# Reading a nanobody interface on a dynein light chain

The surface covered by this nanobody lies near the start of its target, a dynein light chain from Opisthorchiidae. It takes in the N-terminal residues, the strand that follows them and one face of a neighbouring helix. Every structure here is predicted, and every outcome comes from comparing computed interfaces, not from measurement.

Target sequence: MSEVKMIQSELPEAMEGSAVSYAKDAMKLRTTESEMAKHVKTKMDAAFGKHWHCVVGKNFGSYVTHDPGNYVFFYVDKMAFQISRFG

Starting nanobody: QVQLQESGGGLVQAGGSLRLSCTVSGRTSDNARLGWFRQAAGKGREFVAAMRVELLITYHTDSVKGRFTISKDSAKNTMYLQMNSLKPEDTAVYYCAHTDKDGNVRIAENFDNWGQGTQVTVSS

A model of the two together, with the target as the first chain:
């Protein structure tokens, strides 16, 4: 059972839970980080409207501008997911 | 009804470690949230760490990141707070808390059930 470490979140709790679930599913269903990112972004768009972005990896730095309240960063085990909305 | 009891508090020198335990009894739901809050003299309860149990999501306040780790032993219905590199500023009564309701886990008012607290004192 995968452990999730929430690093930073501006999302409402229900949306936060959805993002985590999509990330867990992506890791079960996809083999590459870019496929995982596409999976999560696509699910977020379908559920919450367009213009979500997702970065997935085990070791990266990032700093982004995003719409207020539309950002989350967490780990599923050792895999980081950065999910934000802008544009 | 859910009952919580903390243990593991005490006096420790700065730089030391303690592990707090919170024994959870009674029936909880698959929406359970468990948390650790602390209260220094003359202050309100401050968020320390929390867990959404079913999803295994953990949260830590910035001042304890890298030093404190929340965890749970599912076999024993026990939640832990491992506290390393303790500082005098960590001195407080530490409470564990529970709710089955949705809500921001960083907010004490969202928790329905509370333990009696355990004192942690960090000397310089």
């Amino acid at each position: 059972m995968s452990e999730v470490k929430m690093i930073q979140s501006e999302l409402p709790e229900a949306m936060e839970g959805s993002a985590v679930s999509y990330a867990k599913d992506a890791m079960k269903l996809r083999t590459t980080e870019s496929e995982m990112a596409k999976h999560v972004k696509t699910k977020m768009d379908a559920a919450f409207g367009k213009h979500w972005h997702c970065v997935v990896g085990k070791n990266f730095g990032s700093y982004v501008t995003h719409d207020p309240g539309n950002y989350v960063f967490f780990y599923v085990d050792k895999m980081a997911f950065q999910i934000s909305r802008f544009g | 009804q859910v009952q919580l009891q903390e243990s593991g508090g005490g006096l420790v020198q700065a730089g030391g470690s303690l592990r707090l335990s919170c024994t959870v009894s009674g029936r909880t739901s698959d929406n359970a949230r468990l948390g650790w809050f602390r209260q220094a003299a003359g202050k309100g309860r401050e968020f320390v760490a929390a867990m959404r149990v079913e999803l295994l999501i953990t949260y830590h306040t910035d001042s304890v990141k890298g030093r404190f780790t929340i965890s749970k032993d599912s076999a024993k219905n026990t939640m832990y707070l491992q506290m390393n590199s303790l500082k005098p500023e960590d001195t407080a009564v530490y409470y564990c808390a529970h709710t089955d309701k949705d809500g921001n886990v960083r907010i004490a008012e969202n928790f329905d059930n509370w333990g009696q607290g355990t004192q942690v004192t960090v000397s310089s």

Residues are numbered sequentially along each chain, not by an antibody scheme. The binder's CDR2 loop pairs with the target strand at Val4 and Met6 and reaches across to the helix, where CDR1 and CDR3 also meet the target's Glu13. All substitutions are in the binder, each made on the best design so far.

## 1. Asp102His

Asp102, in CDR3, sits near the like-charged Glu13 of the target. Benchmarked against the starting design, the Asp102His variant ranks lower for predicted binding. It has no reliable pose, and the old contacts do not explain why removing an apparent repulsion should hurt. Asp102 is kept.

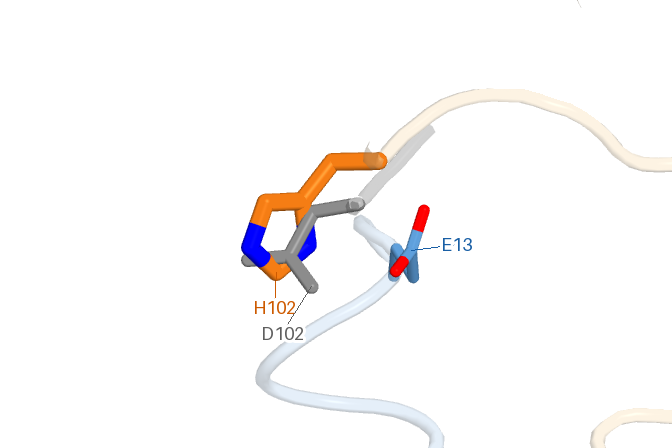
Asp102His beside Glu13, with the old side chain in gray, the new one in orange and target residues in blue. These views use one predicted model apiece and draw its polar contacts as dashes; the discussion ignores those that don't recur across predictions.

## 2. Ile57Trp

Ile57, in CDR2, rests against the target's Val4, Met6 and Val20, a hydrophobic patch spanning strand and helix. Ile57Trp is predicted to be a large regression from the best design so far. The binder can no longer be placed with confidence, probably because the indole ring is too bulky for this space. Ile57 stays.

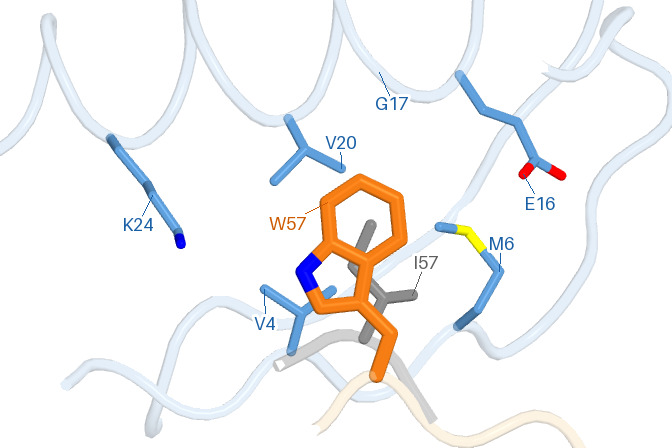
Ile57Trp among target Val4, Met6, Glu16, Gly17, Val20 and Lys24.

## 3. Arg52Ser

Arg52, in CDR2, lies against the target's Glu13, hydrogen-bonds to its backbone and forms a salt bridge with Glu16. The modelled complex bearing Arg52Ser is likely far looser than that of the best design so far. No dependable pose emerges. Serine presumably lacks both the reach and the charge to engage this acidic stretch of helix, and Arg52 remains.

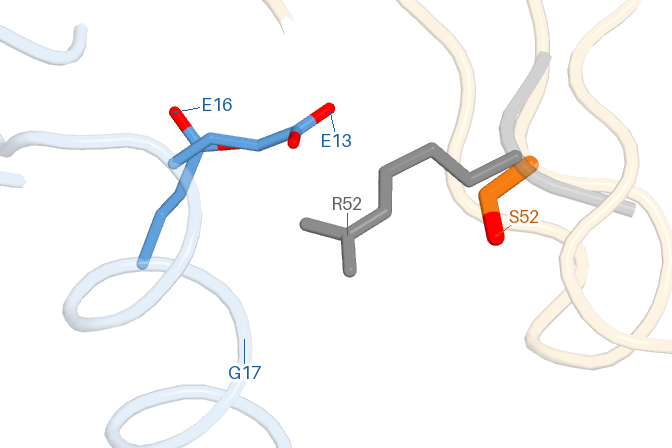
Arg52Ser, laid onto the earlier pose, with target Glu13, Glu16 and Gly17.

## 4. Lys101Arg and Asp102Glu

In CDR3, Lys101 has no persistent target contact, while Asp102 lies near the target's Glu13. Consider these two charge-preserving substitutions, which together are predicted to improve binding. Arg101 still makes no lasting contact and Glu102 still faces a like charge, so the contacts leave the gain unexplained. Neither can be credited alone, and both are carried forward.

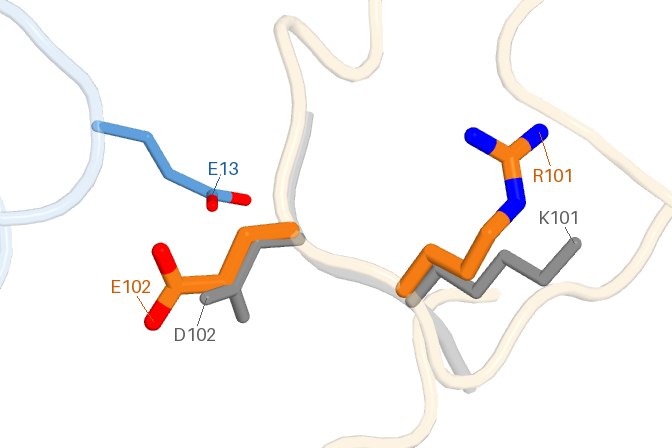
Lys101Arg and Asp102Glu, with target Glu13.

## 5. Arg52Pro and Thr58Asp

Arg52 holds the target's Glu13 by packing and a hydrogen bond. Thr58, in CDR2, pairs backbone to backbone with target Val4 and Met6, with a further hydrogen bond to the Val4 backbone. For Arg52Pro with Thr58Asp, predicted binding is far lower, and the pose is uncertain. Losing the arginine may suffice, as design 3 suggests, so the aspartate's share is unknown. Both are dropped.

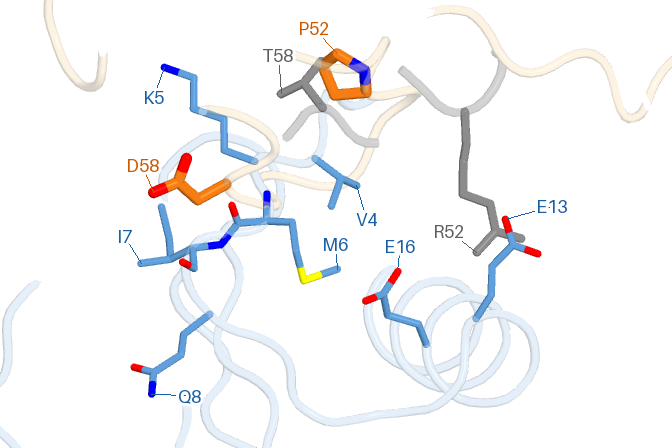
Arg52Pro and Thr58Asp, laid onto the earlier pose, with target Val4, Lys5, Met6, Ile7, Gln8, Glu13 and Glu16.

## 6. Glu54Phe and Arg106Phe

Glu54, in CDR2, grazes the target's Met1, and Arg106, in CDR3, brushes its Met6, Ser9 and Glu16. For predicted binding, Glu54Phe with Arg106Phe is detrimental. Neither ring finds a stable contact, although the binder's Asn104 gains a hydrogen bond to Glu16. Removing a positive charge near that glutamate may contribute, but the two effects cannot be separated. Neither substitution is kept.

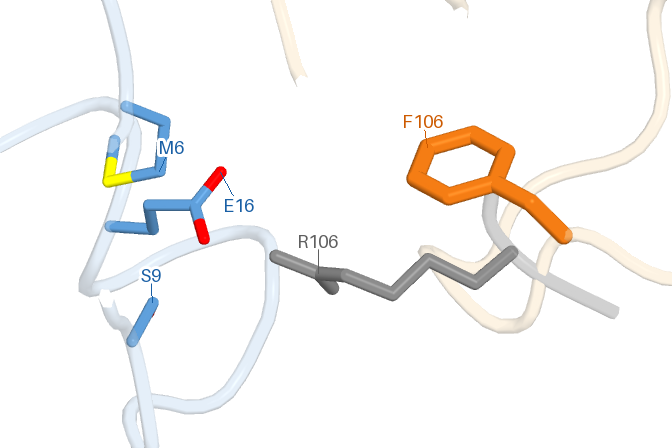
Arg106Phe, with target Met6, Ser9 and Glu16.

## 7. Ile57Val

Ile57 covers the target's Val4, Met6 and Val20. Benchmarked against the best design so far, the Ile57Val variant ranks about equally for predicted binding. Valine touches the same residues, which suggests that the patch tolerates a slightly smaller aliphatic side chain. With nothing gained, Ile57 stays.

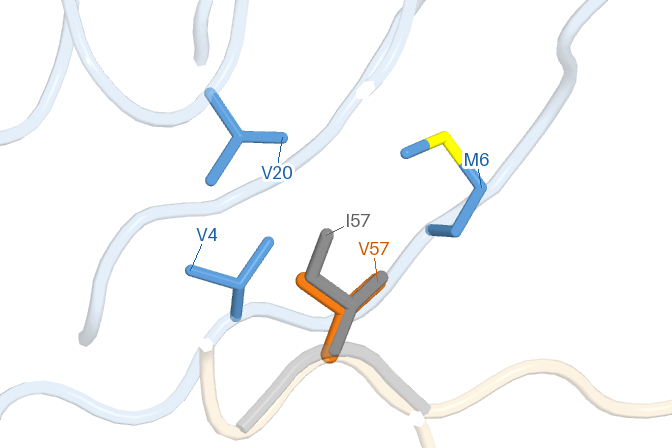
Ile57Val against target Val4, Met6 and Val20.

## 8. Ile57Leu

Ile57 again starts on the target's Val4, Met6 and Val20, and leucine offers the same volume with its branch further from the backbone. Ile57Leu is a predicted improvement on the best design so far. Leu57 keeps those partners, while the binder's Leu55 now settles on Val20 and its Tyr59 stops packing against target Glu16. The altered shape probably lets CDR2 fit the hydrophobic patch more closely. Leu57 is carried forward.

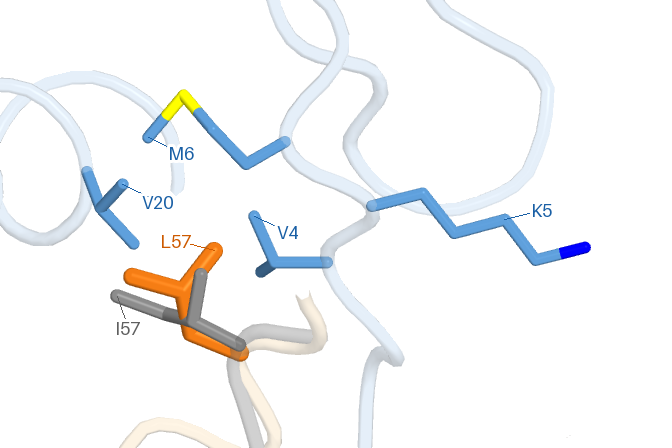
Ile57Leu against target Val4, Lys5, Met6 and Val20.

## 9. Arg52Thr and Leu56Ala

Arg52 engages the target's Glu13, while Leu56, in CDR2, leans on target Met1 and pairs its backbone with Val4. With Arg52Thr and Leu56Ala, the modelled complex is likely much looser than that of the best design so far. It has no trustworthy pose. The missing arginine could account for this by itself, so we learn little about alanine at 56. Both are discarded.

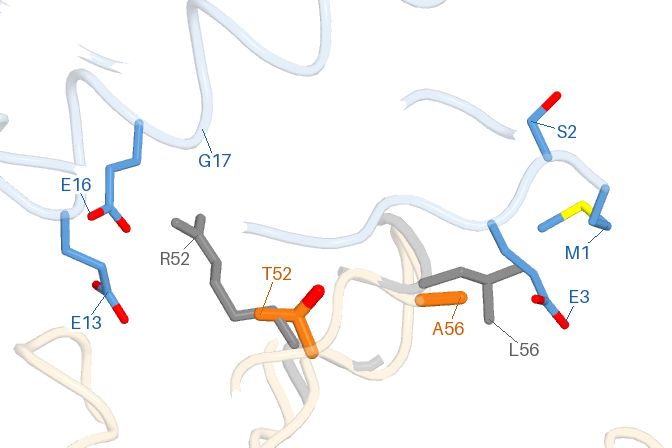
Arg52Thr and Leu56Ala, laid onto the earlier pose, with target Met1, Ser2, Glu3, Glu13, Glu16 and Gly17.

## 10. Leu55Thr

Leu55, in CDR2, contacts the target's Val20 through its side chain and hydrogen-bonds to Lys24 through its backbone. Consider Leu55Thr, which is predicted to worsen binding greatly. The pose becomes unreliable. Threonine could in principle keep the backbone bond, so the likelier problem is that a short, polar side chain covers Val20 poorly. Leu55 is retained.

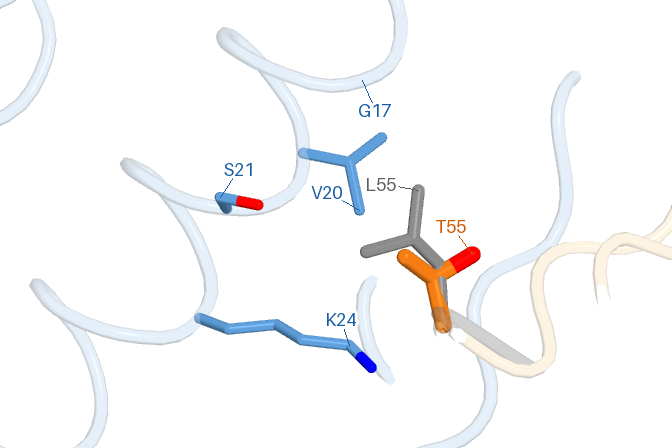
Leu55Thr, laid onto the earlier pose, with target Gly17, Val20, Ser21 and Lys24.

## 11. Leu55Phe and Gly103Leu

Leu55 meets the target's Val20 and Lys24, and Gly103, in CDR3, makes a backbone hydrogen bond to target Glu13. For Leu55Phe with Gly103Leu, expected binding is far lower, with no convincing pose. The ring may crowd the helix, or a side chain at 103 may disturb a backbone shape that glycine permits. We cannot tell which, and neither is kept.

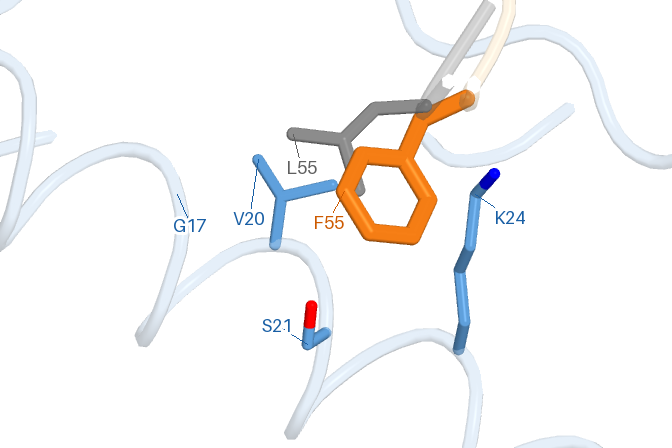
Leu55Phe, laid onto the earlier pose, with target Gly17, Val20, Ser21 and Lys24.

## 12. Thr58Glu

Thr58 pairs with the target strand at Val4 and Met6, adding its further hydrogen bond to the Val4 backbone. For predicted binding, Thr58Glu is detrimental. The strand pairing survives, but the extra bond is gone and the new carboxylate sits near the target's Glu3. Charge repulsion is the likely cost, and Thr58 stays.

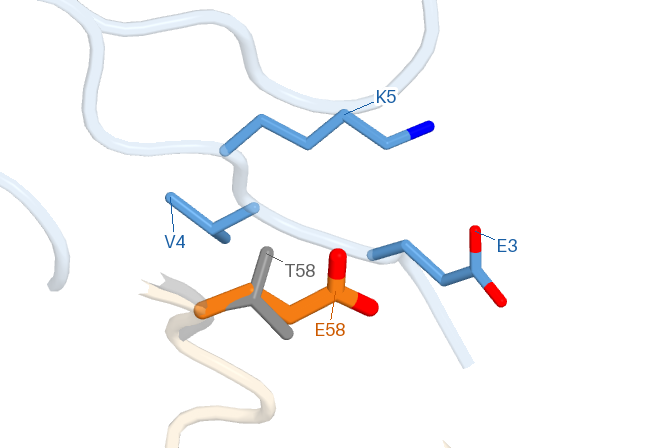
Thr58Glu beside target Glu3, Val4 and Lys5.

## 13. Arg52Leu

Arg52 both packs against the target's Glu13 and hydrogen-bonds to its backbone. Benchmarked against the best design so far, the Arg52Leu variant ranks far lower for predicted binding. No clear pose is found. Like serine, leucine lacks arginine's charged, hydrogen-bonding tip, and hydrophobic bulk apparently cannot replace it. Arg52 remains.

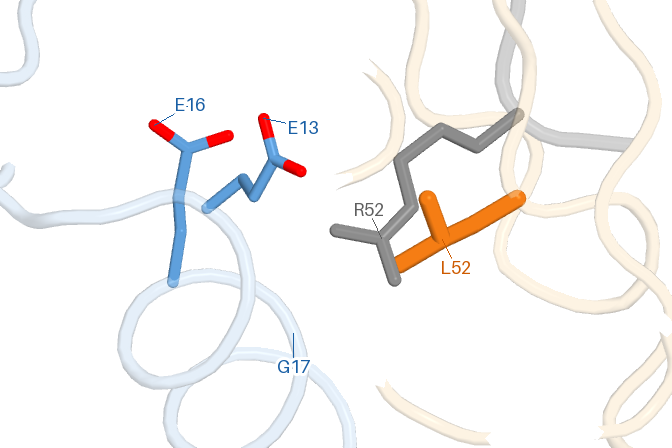
Arg52Leu, with target Glu13, Glu16 and Gly17.

## 14. Arg106Asn

Arg106 makes only glancing contact with the target's Met6 and Glu16. Arg106Asn is a large predicted regression from the best design so far. Asn106 has no consistent partner, and the binder's Leu55 loses its packing on target Val20, although Arg52 picks up a salt bridge with Glu16. As design 6 hints, a long cation here may matter more than its light contacts imply. Arg106 is kept.

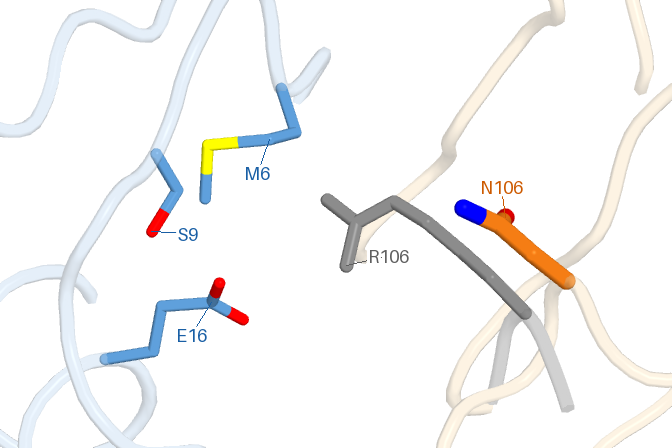
Arg106Asn, with target Met6, Ser9 and Glu16.

## 15. Arg33Tyr

Arg33, in CDR1, forms a salt bridge with the target's Glu13. The modelled complex bearing Arg33Tyr is likely far looser than that of the best design so far. Its pose cannot be trusted. Tyrosine can donate a hydrogen bond but cannot balance the glutamate's charge, which probably explains the loss. Arg33 stays.

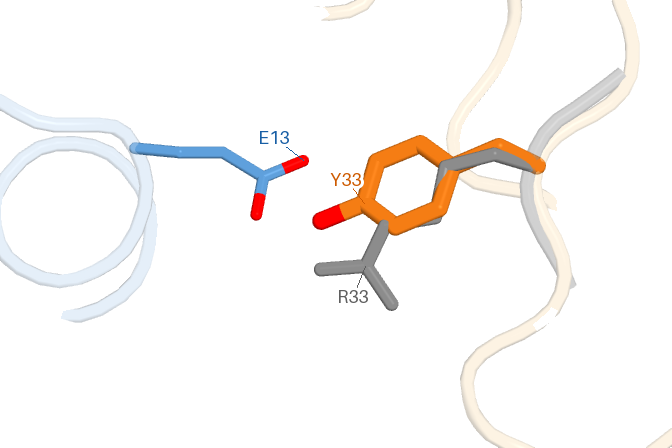
Arg33Tyr, laid onto the earlier pose, with target Glu13.

## 16. Thr58Leu

Thr58 still pairs with the target's Val4 and Met6 and makes its additional bond to the Val4 backbone. Consider Thr58Leu, which is predicted to improve binding. Leu58 gives up the additional bond but keeps the pairing and packs against target Glu3, while the binder's Arg52 gains a salt bridge with Glu13. An uncharged side chain can probably lie along Glu3 without the repulsion that glutamate meets. Leu58 is carried forward.

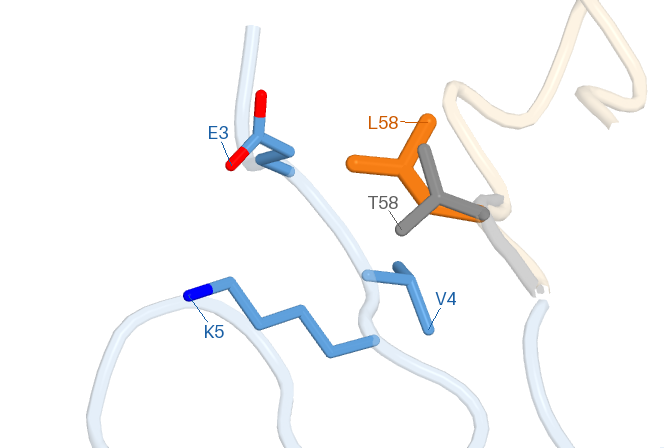
Thr58Leu beside target Glu3, Val4 and Lys5.

## What this target asks of a binder

Design 16 is the best overall, combining Ile57Leu, Thr58Leu, Lys101Arg and Asp102Glu. Its predicted binding is far better than that of the start, and its interface is modelled with confidence.

Final nanobody: QVQLQESGGGLVQAGGSLRLSCTVSGRTSDNARLGWFRQAAGKGREFVAAMRVELLLLYHTDSVKGRFTISKDSAKNTMYLQMNSLKPEDTAVYYCAHTDREGNVRIAENFDNWGQGTQVTVSS

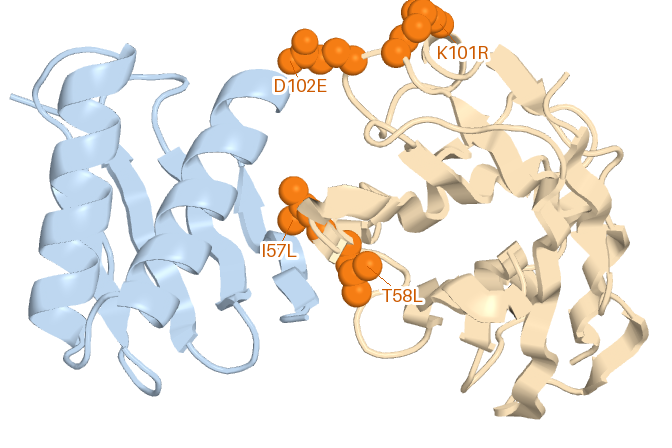
The whole final complex, with the target in pale blue, the binder in pale orange and the side chains that differ from the start as orange spheres.

Along the target strand, the predictions favor a CDR2 that pairs through the backbone of positions 56 and 58 and carries medium-sized aliphatic side chains. Leucine suits 55 against target Val20, 57 against Val4, Met6 and Val20, and 58 against Glu3. The binder's Tyr59 and framework Lys65, both untested, add contacts with target Met6 and Glu16 and with the Ile7 backbone, respectively.

On the acidic helix, the predictions favor arginine. The binder's Arg33 and Arg52 form salt bridges with Glu13, which Gly103 also hydrogen-bonds, and Arg106 forms one with Glu16 in the final model. Arg101 and Glu102 are favored as a pair, for reasons the contacts do not reveal.

The predictions disfavor uncharged replacements at 33, 52 and 106, threonine at 55, tryptophan at 57, glutamate at 58 and histidine at 102. The pattern to aim for is a paired strand with close-fitting aliphatic side chains, flanked by long positive ones that reach the target's Glu13 and Glu16.